Changes to an antibody Fv directed at a palmitoyl-protein hydrolase

The target is a palmitoyl-protein hydrolase from Bilateria, possibly a single domain of it.

Target sequence: MCFYIYIFSPFSIDKISKVTSPVLVIHGTEDEVIDFSHGLALYERCQRPVEPLWVEGAGHNDVELYGQYLERLKQFVAHEIVNL

Starting Fv, numbered sequentially along each chain: VH: EVQLQESGPSLVKPSQTLSLTCSVTGDSDRNKLYSWIRKFPGNKLEYMGYIYDEIITRYHPSLKSRISITRDTSKNQYYLQLNSVTTEDTATYYCARYPDDYWGQGTSVTVSS VL: DIVLTQSPATLSVTPGDSVSLSCRASQSVDDYLHWYQQKSHESPRLLIKYADERASGIPSRFSGSGSGTDFTLSINSVETEDFGMYFCQQHEYFPFTFGGGTKLEIK

The predicted pose of the binder on its target:
Amino acid sequence: MCFYIYIFSPFSIDKISKVTSPVLVIHGTEDEVIDFSHGLALYERCQRPVEPLWVEGAGHNDVELYGQYLERLKQFVAHEIVNL
Amino acid sequence: EVQLQESGPSLVKPSQTLSLTCSVTGDSDRNKLYSWIRKFPGNKLEYMGYIYDEIITRYHPSLKSRISITRDTSKNQYYLQLNSVTTEDTATYYCARYPDDYWGQGTSVTVSS
Amino acid sequence: DIVLTQSPATLSVTPGDSVSLSCRASQSVDDYLHWYQQKSHESPRLLIKYADERASGIPSRFSGSGSGTDFTLSINSVETEDFGMYFCQQHEYFPFTFGGGTKLEIK
């Protein structure tokens, strides 16, 4: 089951539109490599999105250093196991 | 249905600040980018910048020193300020909601003495 | 900045003709390329999003194709309400940019 995406490189709209499992989109709000608007576009194209995580203050390469990141992933995985 | 409408002065003198308002009516959606775009004489379009929520903004690099885009969520309004205008800022200004394709009607602004 | 070059600049046709409009990007914009129509004294209207998806309410005579750097908007059997300006816009790299436009006019 494919559950989550965070943005390291451009991700095709065509690819995300084909994902049938729940999707968590994670993006840093200060990302100057992949503009924040990409995360928003991917979120809006998901068939089954969950509440996204916009990591305030995070840039491109440091999202995973934020405590919010791990906590949100734990919640997402736990929630999807319960709702299977 | 969401509707956007620009308002503000149609004539501004050089060196002054251009201030425009985008009023949004209908169901609000906070997960969208609200943008300002302008169309110059000669049909050239320029994406000026966007705001998402109250705190995420991006501005065209050529405008960064003199542009501000802000939001008042209680009024469902978005604002453009463009400082120190010149005649080259003469354009039709649009607000838009990206990517849902809601555009205002546009407001024509002339910068002239 | 990504430069979008539209060709031709002007296309003169008779209603019923089929046409293709070109948009070429200075570097790959993947599938983040949109097409807008703008008639005189109107706001831009989204026709095609993400290279090949018709926006809501857009007639099936409009279609888009391409990816990367080369994109095409096709209009099958042009109707009288189709005359006006057509712009491509990329949203892969900030600042987002528009092409110079193609004017579709009656012959």

All structures and binding outcomes described here are computed predictions, and none comes from an experiment.

Mutant 1. Heavy-chain Asn31Ser/Lys32Ser alters CDR-H1, where Asn31 grazes target Leu40, Tyr43 and Glu44, and Lys32 forms a salt bridge with Glu44. The pair is predicted to be neutral, so the starting design remains the parent sequence. Ser31 stays at the fringe and Ser32 makes no lasting contact, which suggests that the salt bridge is dispensable.

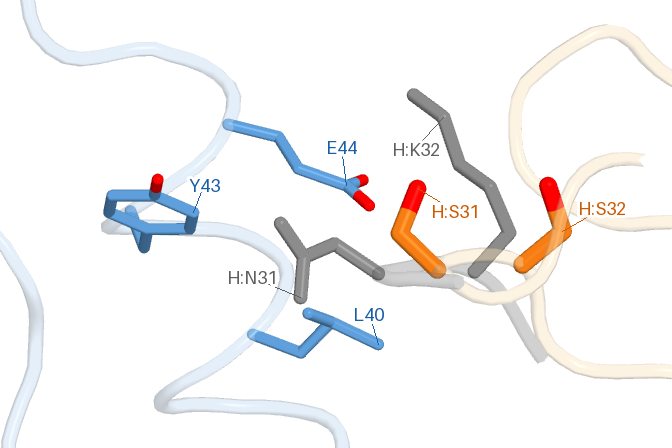
Heavy-chain Asn31Ser/Lys32Ser beside target Leu40, Tyr43 and Glu44, with old side chains gray, new ones orange and target residues blue. These views use one predicted model apiece and draw its polar contacts as dashes; the discussion ignores those that don't recur across predictions.

Mutant 2. Light-chain Asp30Ser replaces a CDR-L1 residue that only brushes target Ser12. The change is predicted to be harmless, but brings no gain and is not kept. Ser30 has no regular partner on the target, and the position probably lies too far out to matter much.

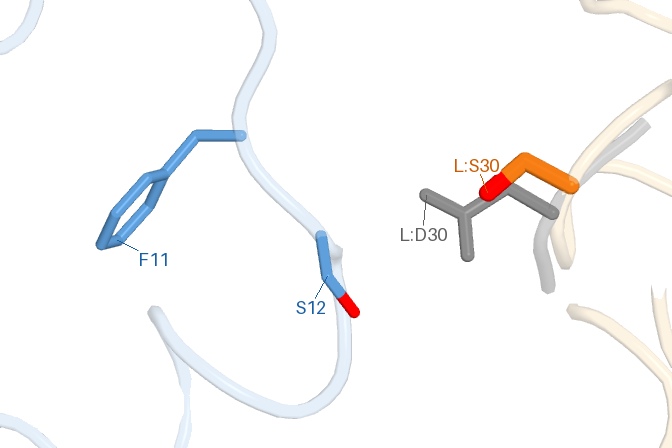
Light-chain Asp30Ser beside target Phe11 and Ser12.

Mutant 3. In CDR-H2, heavy-chain Tyr50Pro removes a ring that rests against target Asp35 and Ser37 and hydrogen-bonds to Asp35. This is predicted to be severely deleterious and is dropped. The complex can no longer be modelled reliably. Proline offers neither the hydroxyl nor the broad ring, and it may also distort the backbone.

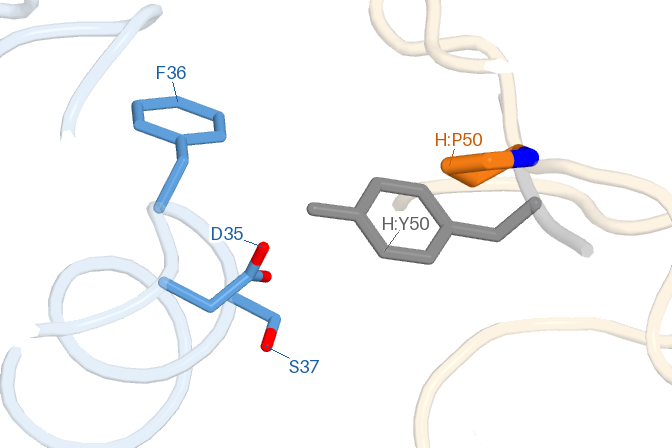
Heavy-chain Tyr50Pro beside target Asp35, Phe36 and Ser37.

Mutant 4. Heavy-chain Arg58Asn changes the CDR-H2 residue that forms a salt bridge with target Asp35. The parent sequence stays, as the change is predicted to be very harmful. No dependable binding arrangement emerges, plausibly because a short, uncharged amide cannot replace arginine's pairing with the carboxylate.

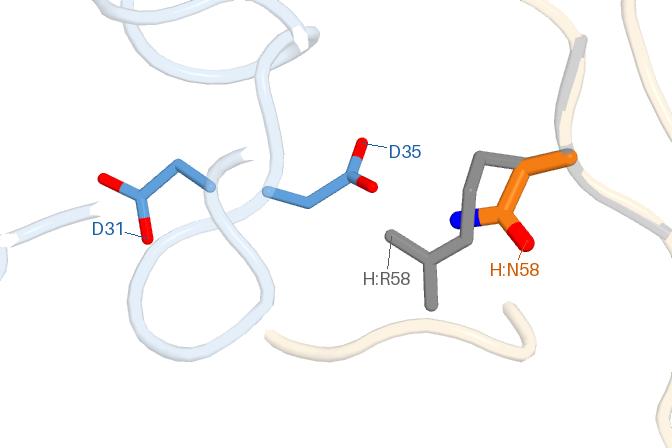
Heavy-chain Arg58Asn, overlaid on the parent's pose, beside target Asp31 and Asp35.

Mutant 5. Heavy-chain Tyr50Ser/Ile55Val shortens both the tyrosine at target Asp35 and Ser37 and an isoleucine lying against target Glu56. Together the changes are predicted to be strongly deleterious, and neither is retained. The Fv's placement again becomes uncertain. Their effects cannot be separated, but loss of the tyrosine would fit mutant 3, since serine's hydroxyl has far less reach.

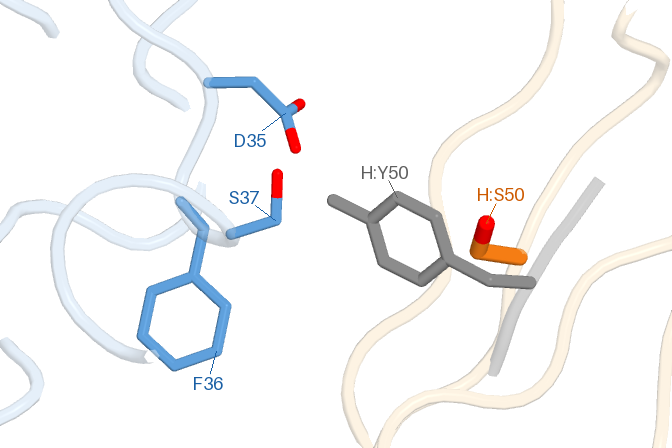
Heavy-chain Tyr50Ser beside target Asp35, Phe36 and Ser37.

Mutant 6. Heavy-chain Arg58Leu puts a hydrophobic side chain in place of the salt-bridge partner of target Asp35. It is predicted to be highly harmful and is discarded. As with asparagine, the modelled complex is unreliable. Both replacements lack arginine's length and positive charge, which this acidic site appears to favor.

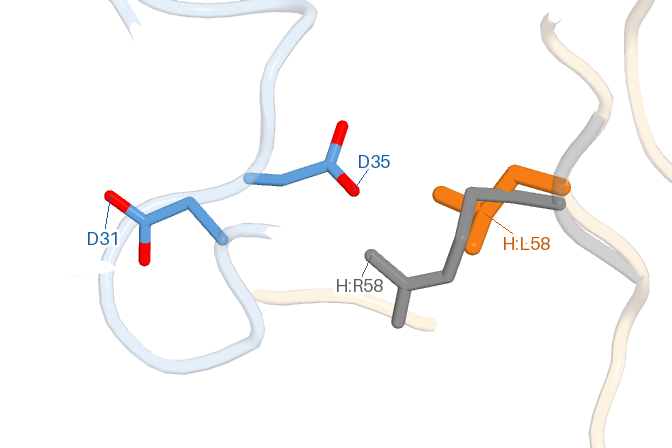
Heavy-chain Arg58Leu, overlaid on the parent's pose, beside target Asp31 and Asp35.

Mutant 7. Heavy-chain Ile56Val trims one carbon from a CDR-H2 side chain that sits against target Thr29 and Phe36. The change is predicted to be beneficial and enters the parent sequence. Val56 keeps both partners, while heavy-chain Ile55 now meets target Trp54 and heavy-chain Tyr98 meets target Ala41. The smaller branched residue may let the heavy chain settle more snugly.

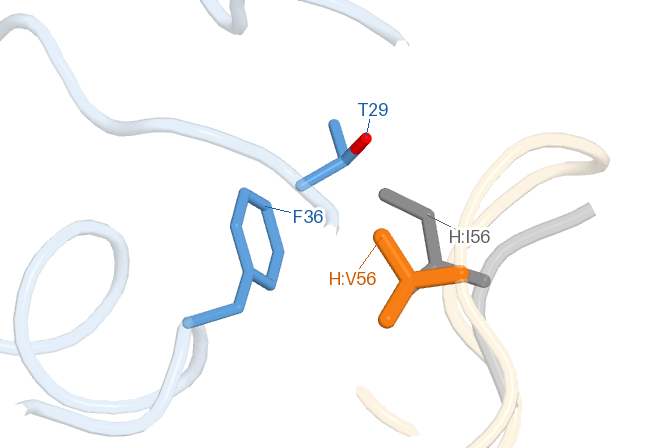
Heavy-chain Ile56Val beside target Thr29 and Phe36.

Mutant 8. Heavy-chain Tyr98Lys exchanges the CDR-H3 ring that covers target Ala41 for a flexible, charged chain. Predicted to be harmful, it is not carried forward. Lys98 finds no stable contact, and heavy-chain Lys32 loses its salt bridge to target Glu44. Given mutant 1, the likelier cost is the lost packing on alanine's small nonpolar surface.

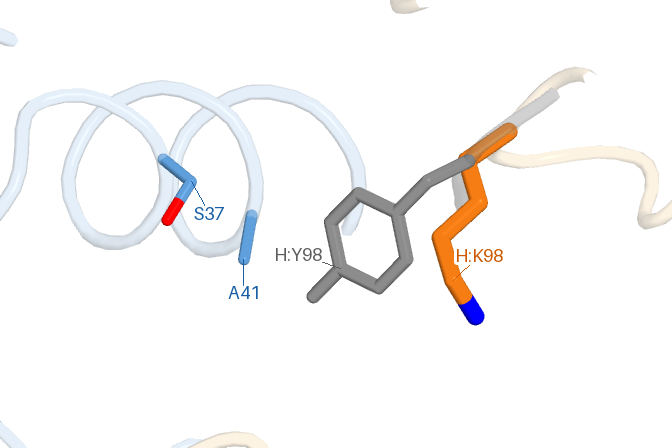
Heavy-chain Tyr98Lys beside target Ser37 and Ala41.

Mutant 9. Light-chain Tyr32Pro takes away a CDR-L1 ring that leans on target Ile13 and His38. The change is predicted to be neutral, and the parent sequence stands. Pro32 does not engage the target, and the backbone hydrogen bond from light-chain Glu92 to His38 disappears. New contacts may compensate: light-chain Asp31 hydrogen-bonds to the backbone of Ile13, and light-chain Phe96 reaches target Asp35.

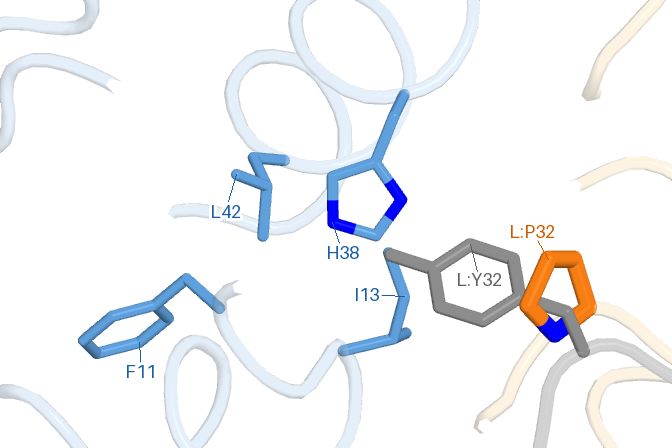
Light-chain Tyr32Pro beside target Phe11, Ile13, His38 and Leu42.

Mutant 10. Heavy-chain Arg58Asn again replaces the arginine paired with target Asp35, now in the parent sequence carrying Val56. It is predicted to be deleterious, though less drastically than before, and is left out. This time Asn58 hydrogen-bonds to Asp35, while heavy-chain Tyr98 slips off target Ala41. An uncharged hydrogen bond seems only a partial substitute for the salt bridge.

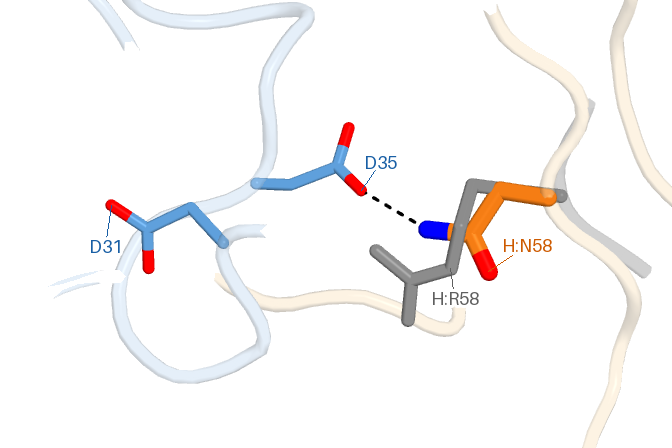
Heavy-chain Arg58Asn beside target Asp31 and Asp35.

Mutant 11. Heavy-chain Leu33Phe enlarges a CDR-H1 residue nestled against target Ser37 and Leu40. The larger side chain is predicted to be very harmful, so leucine stays. Phe33 touches the same residues, heavy-chain Lys32 loses its salt bridge to target Glu44, and light-chain Asp31 gains a hydrogen bond to the backbone of target Asp14. These shifts do not explain so large a penalty, although the rigid ring may fit poorly against the helix.

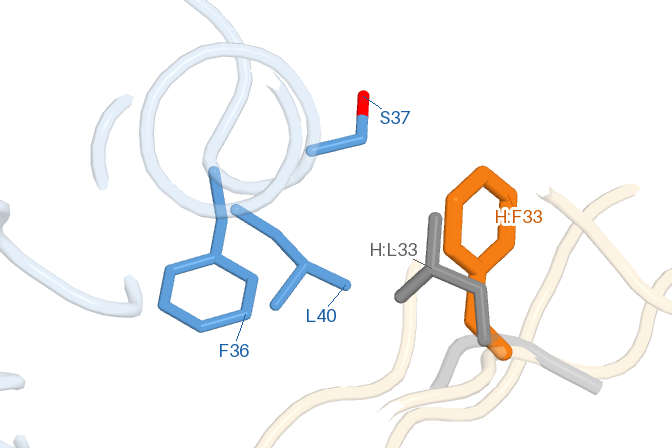
Heavy-chain Leu33Phe beside target Phe36, Ser37 and Leu40.

Mutant 12. Heavy-chain Tyr52Gly deletes a CDR-H2 side chain that contacts target Phe36, Leu40 and Trp54 and hydrogen-bonds to Trp54. Its removal is predicted to be deleterious and is not adopted. Gly52 offers no steady contact, and heavy-chain Ile55 also leaves Trp54. Heavy-chain Leu33 picks up Phe36, and heavy-chain Asn31 reaches target Tyr43 and Trp54, but they apparently cannot replace a ring across this hydrophobic patch.

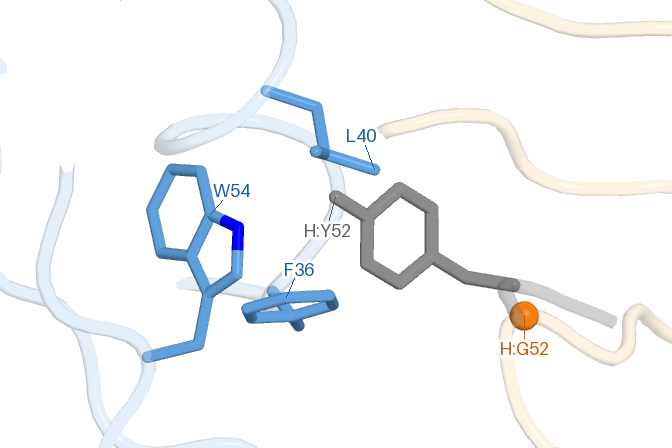
Heavy-chain Tyr52Gly beside target Phe36, Leu40 and Trp54.

Mutant 13. Light-chain His91Leu changes a CDR-L3 residue whose backbone hydrogen-bonds to target His38. The substitution is predicted to be harmless without being helpful, and histidine is retained. Leu91 makes the same bond, which probably explains the tolerance. In the heavy chain, Arg30 pairs with target Glu51 and Asn31 reaches target Tyr43 and Trp54, while Ile55 loses Trp54.

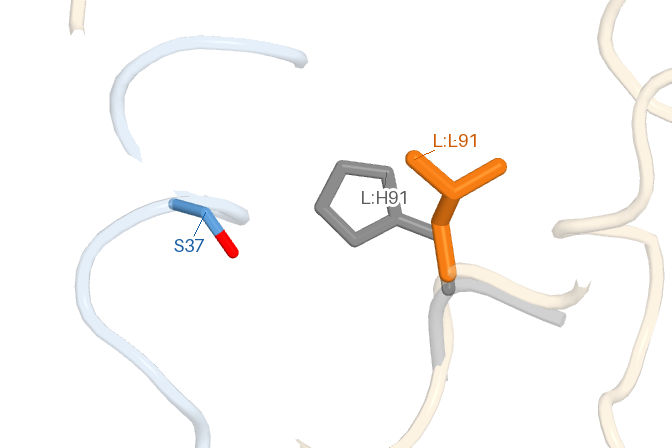
Light-chain His91Leu beside target Ser37.

Mutant 14. Light-chain Asp31Met replaces a CDR-L1 carboxylate that, in the current parent sequence, only skims target Ser12, Ile13 and Asp14. This change is predicted to be helpful and is carried forward. Met31 makes no persistent contact, but heavy-chain Asn31 gains target Tyr43 and light-chain Phe96 gains target Asp35. Removing a negative charge near Asp14 may contribute, though the contacts give no direct explanation.

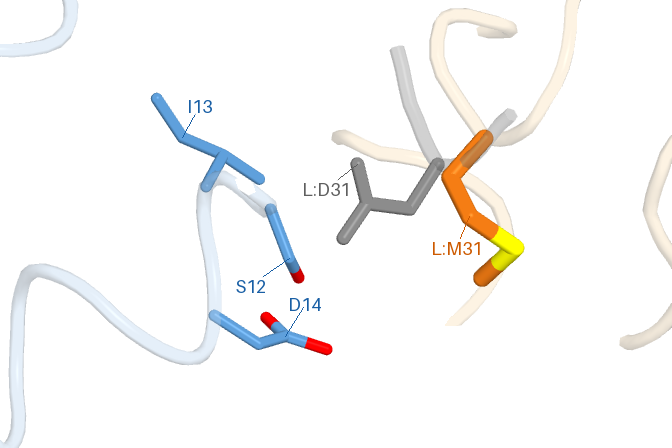
Light-chain Asp31Met beside target Ser12, Ile13 and Asp14.

Mutant 15. Light-chain Tyr32Trp/Glu92Thr alters the tyrosine now resting on target His38 and a CDR-L3 glutamate in marginal contact with the same histidine. The combination is predicted to be beneficial, and both changes join the parent sequence. Trp32 spans target Ile13, His38 and Ala41, whereas Thr92 remains peripheral. The broader ring is a plausible source of the gain, but neither change is tested alone.

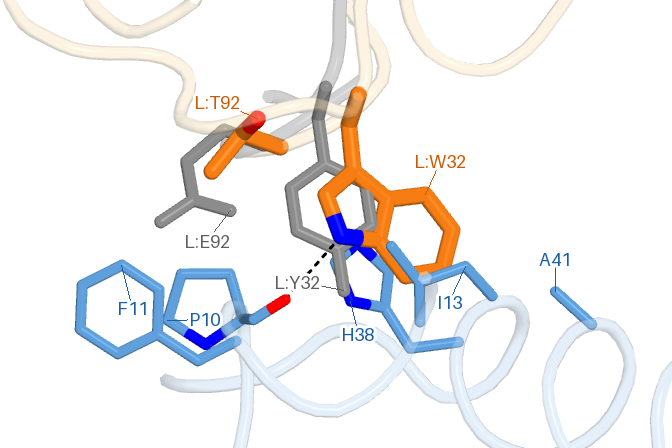
Light-chain Tyr32Trp/Glu92Thr beside target Pro10, Phe11, Ile13, His38 and Ala41.

Mutant 16. Light-chain Met31Asp restores the original residue where methionine now lightly touches target Ile13. The reversal is predicted to be neutral, and Met31 stays. Asp31 lies near the like-charged target Asp14, as do light-chain Asp52 and Glu53, with no evident cost. Methionine's earlier advantage may therefore depend on the surrounding sequence, and charge repulsion alone is unlikely to account for it.

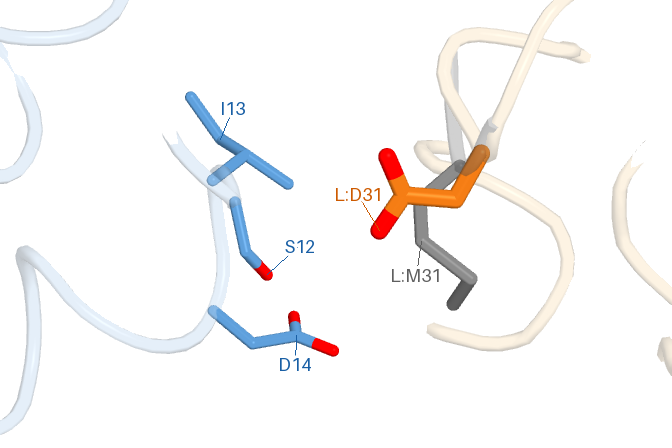
Light-chain Met31Asp beside target Ser12, Ile13 and Asp14.

The best design overall is mutant 15, which carries heavy-chain Ile56Val and light-chain Asp31Met/Tyr32Trp/Glu92Thr. It is predicted to bind far better than the starting Fv, and its interface is modelled with confidence.

Final Fv: VH: EVQLQESGPSLVKPSQTLSLTCSVTGDSDRNKLYSWIRKFPGNKLEYMGYIYDEIVTRYHPSLKSRISITRDTSKNQYYLQLNSVTTEDTATYYCARYPDDYWGQGTSVTVSS VL: DIVLTQSPATLSVTPGDSVSLSCRASQSVDMWLHWYQQKSHESPRLLIKYADERASGIPSRFSGSGSGTDFTLSINSVETEDFGMYFCQQHTYFPFTFGGGTKLEIK

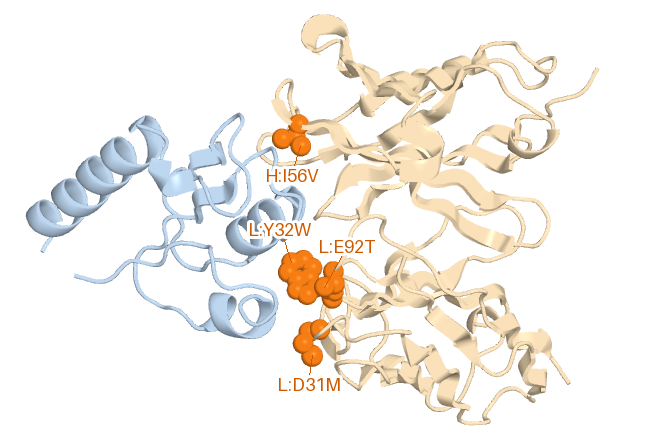
The final complex, with the target pale blue, the Fv pale orange and side chains that differ from the start as orange spheres.

For this target, the predictions favor an interface built around its Asp35 and the helical face that follows. Asp35 is best served by heavy-chain Arg58, for reach and positive charge, and heavy-chain Tyr50, for a ring and a hydrogen bond. The target's hydrophobic Phe36, Leu40 and Trp54 suit the aromatic heavy-chain Tyr52, flanked by modest aliphatic residues, Leu33 and Val56. Target Ala41 favors the ring of heavy-chain Tyr98. Light-chain Trp32 usefully covers target Ile13, His38 and Ala41 in combination with Thr92, although a ring there is not essential.

The predictions leave more freedom at heavy-chain positions 31 and 32 and light-chain positions 30 and 91, and the preference for methionine at light-chain 31 is conditional. They argue against short, uncharged replacements for heavy-chain Arg58, removal of the rings at heavy-chain 50, 52 or 98, and the extra bulk of phenylalanine at heavy-chain 33.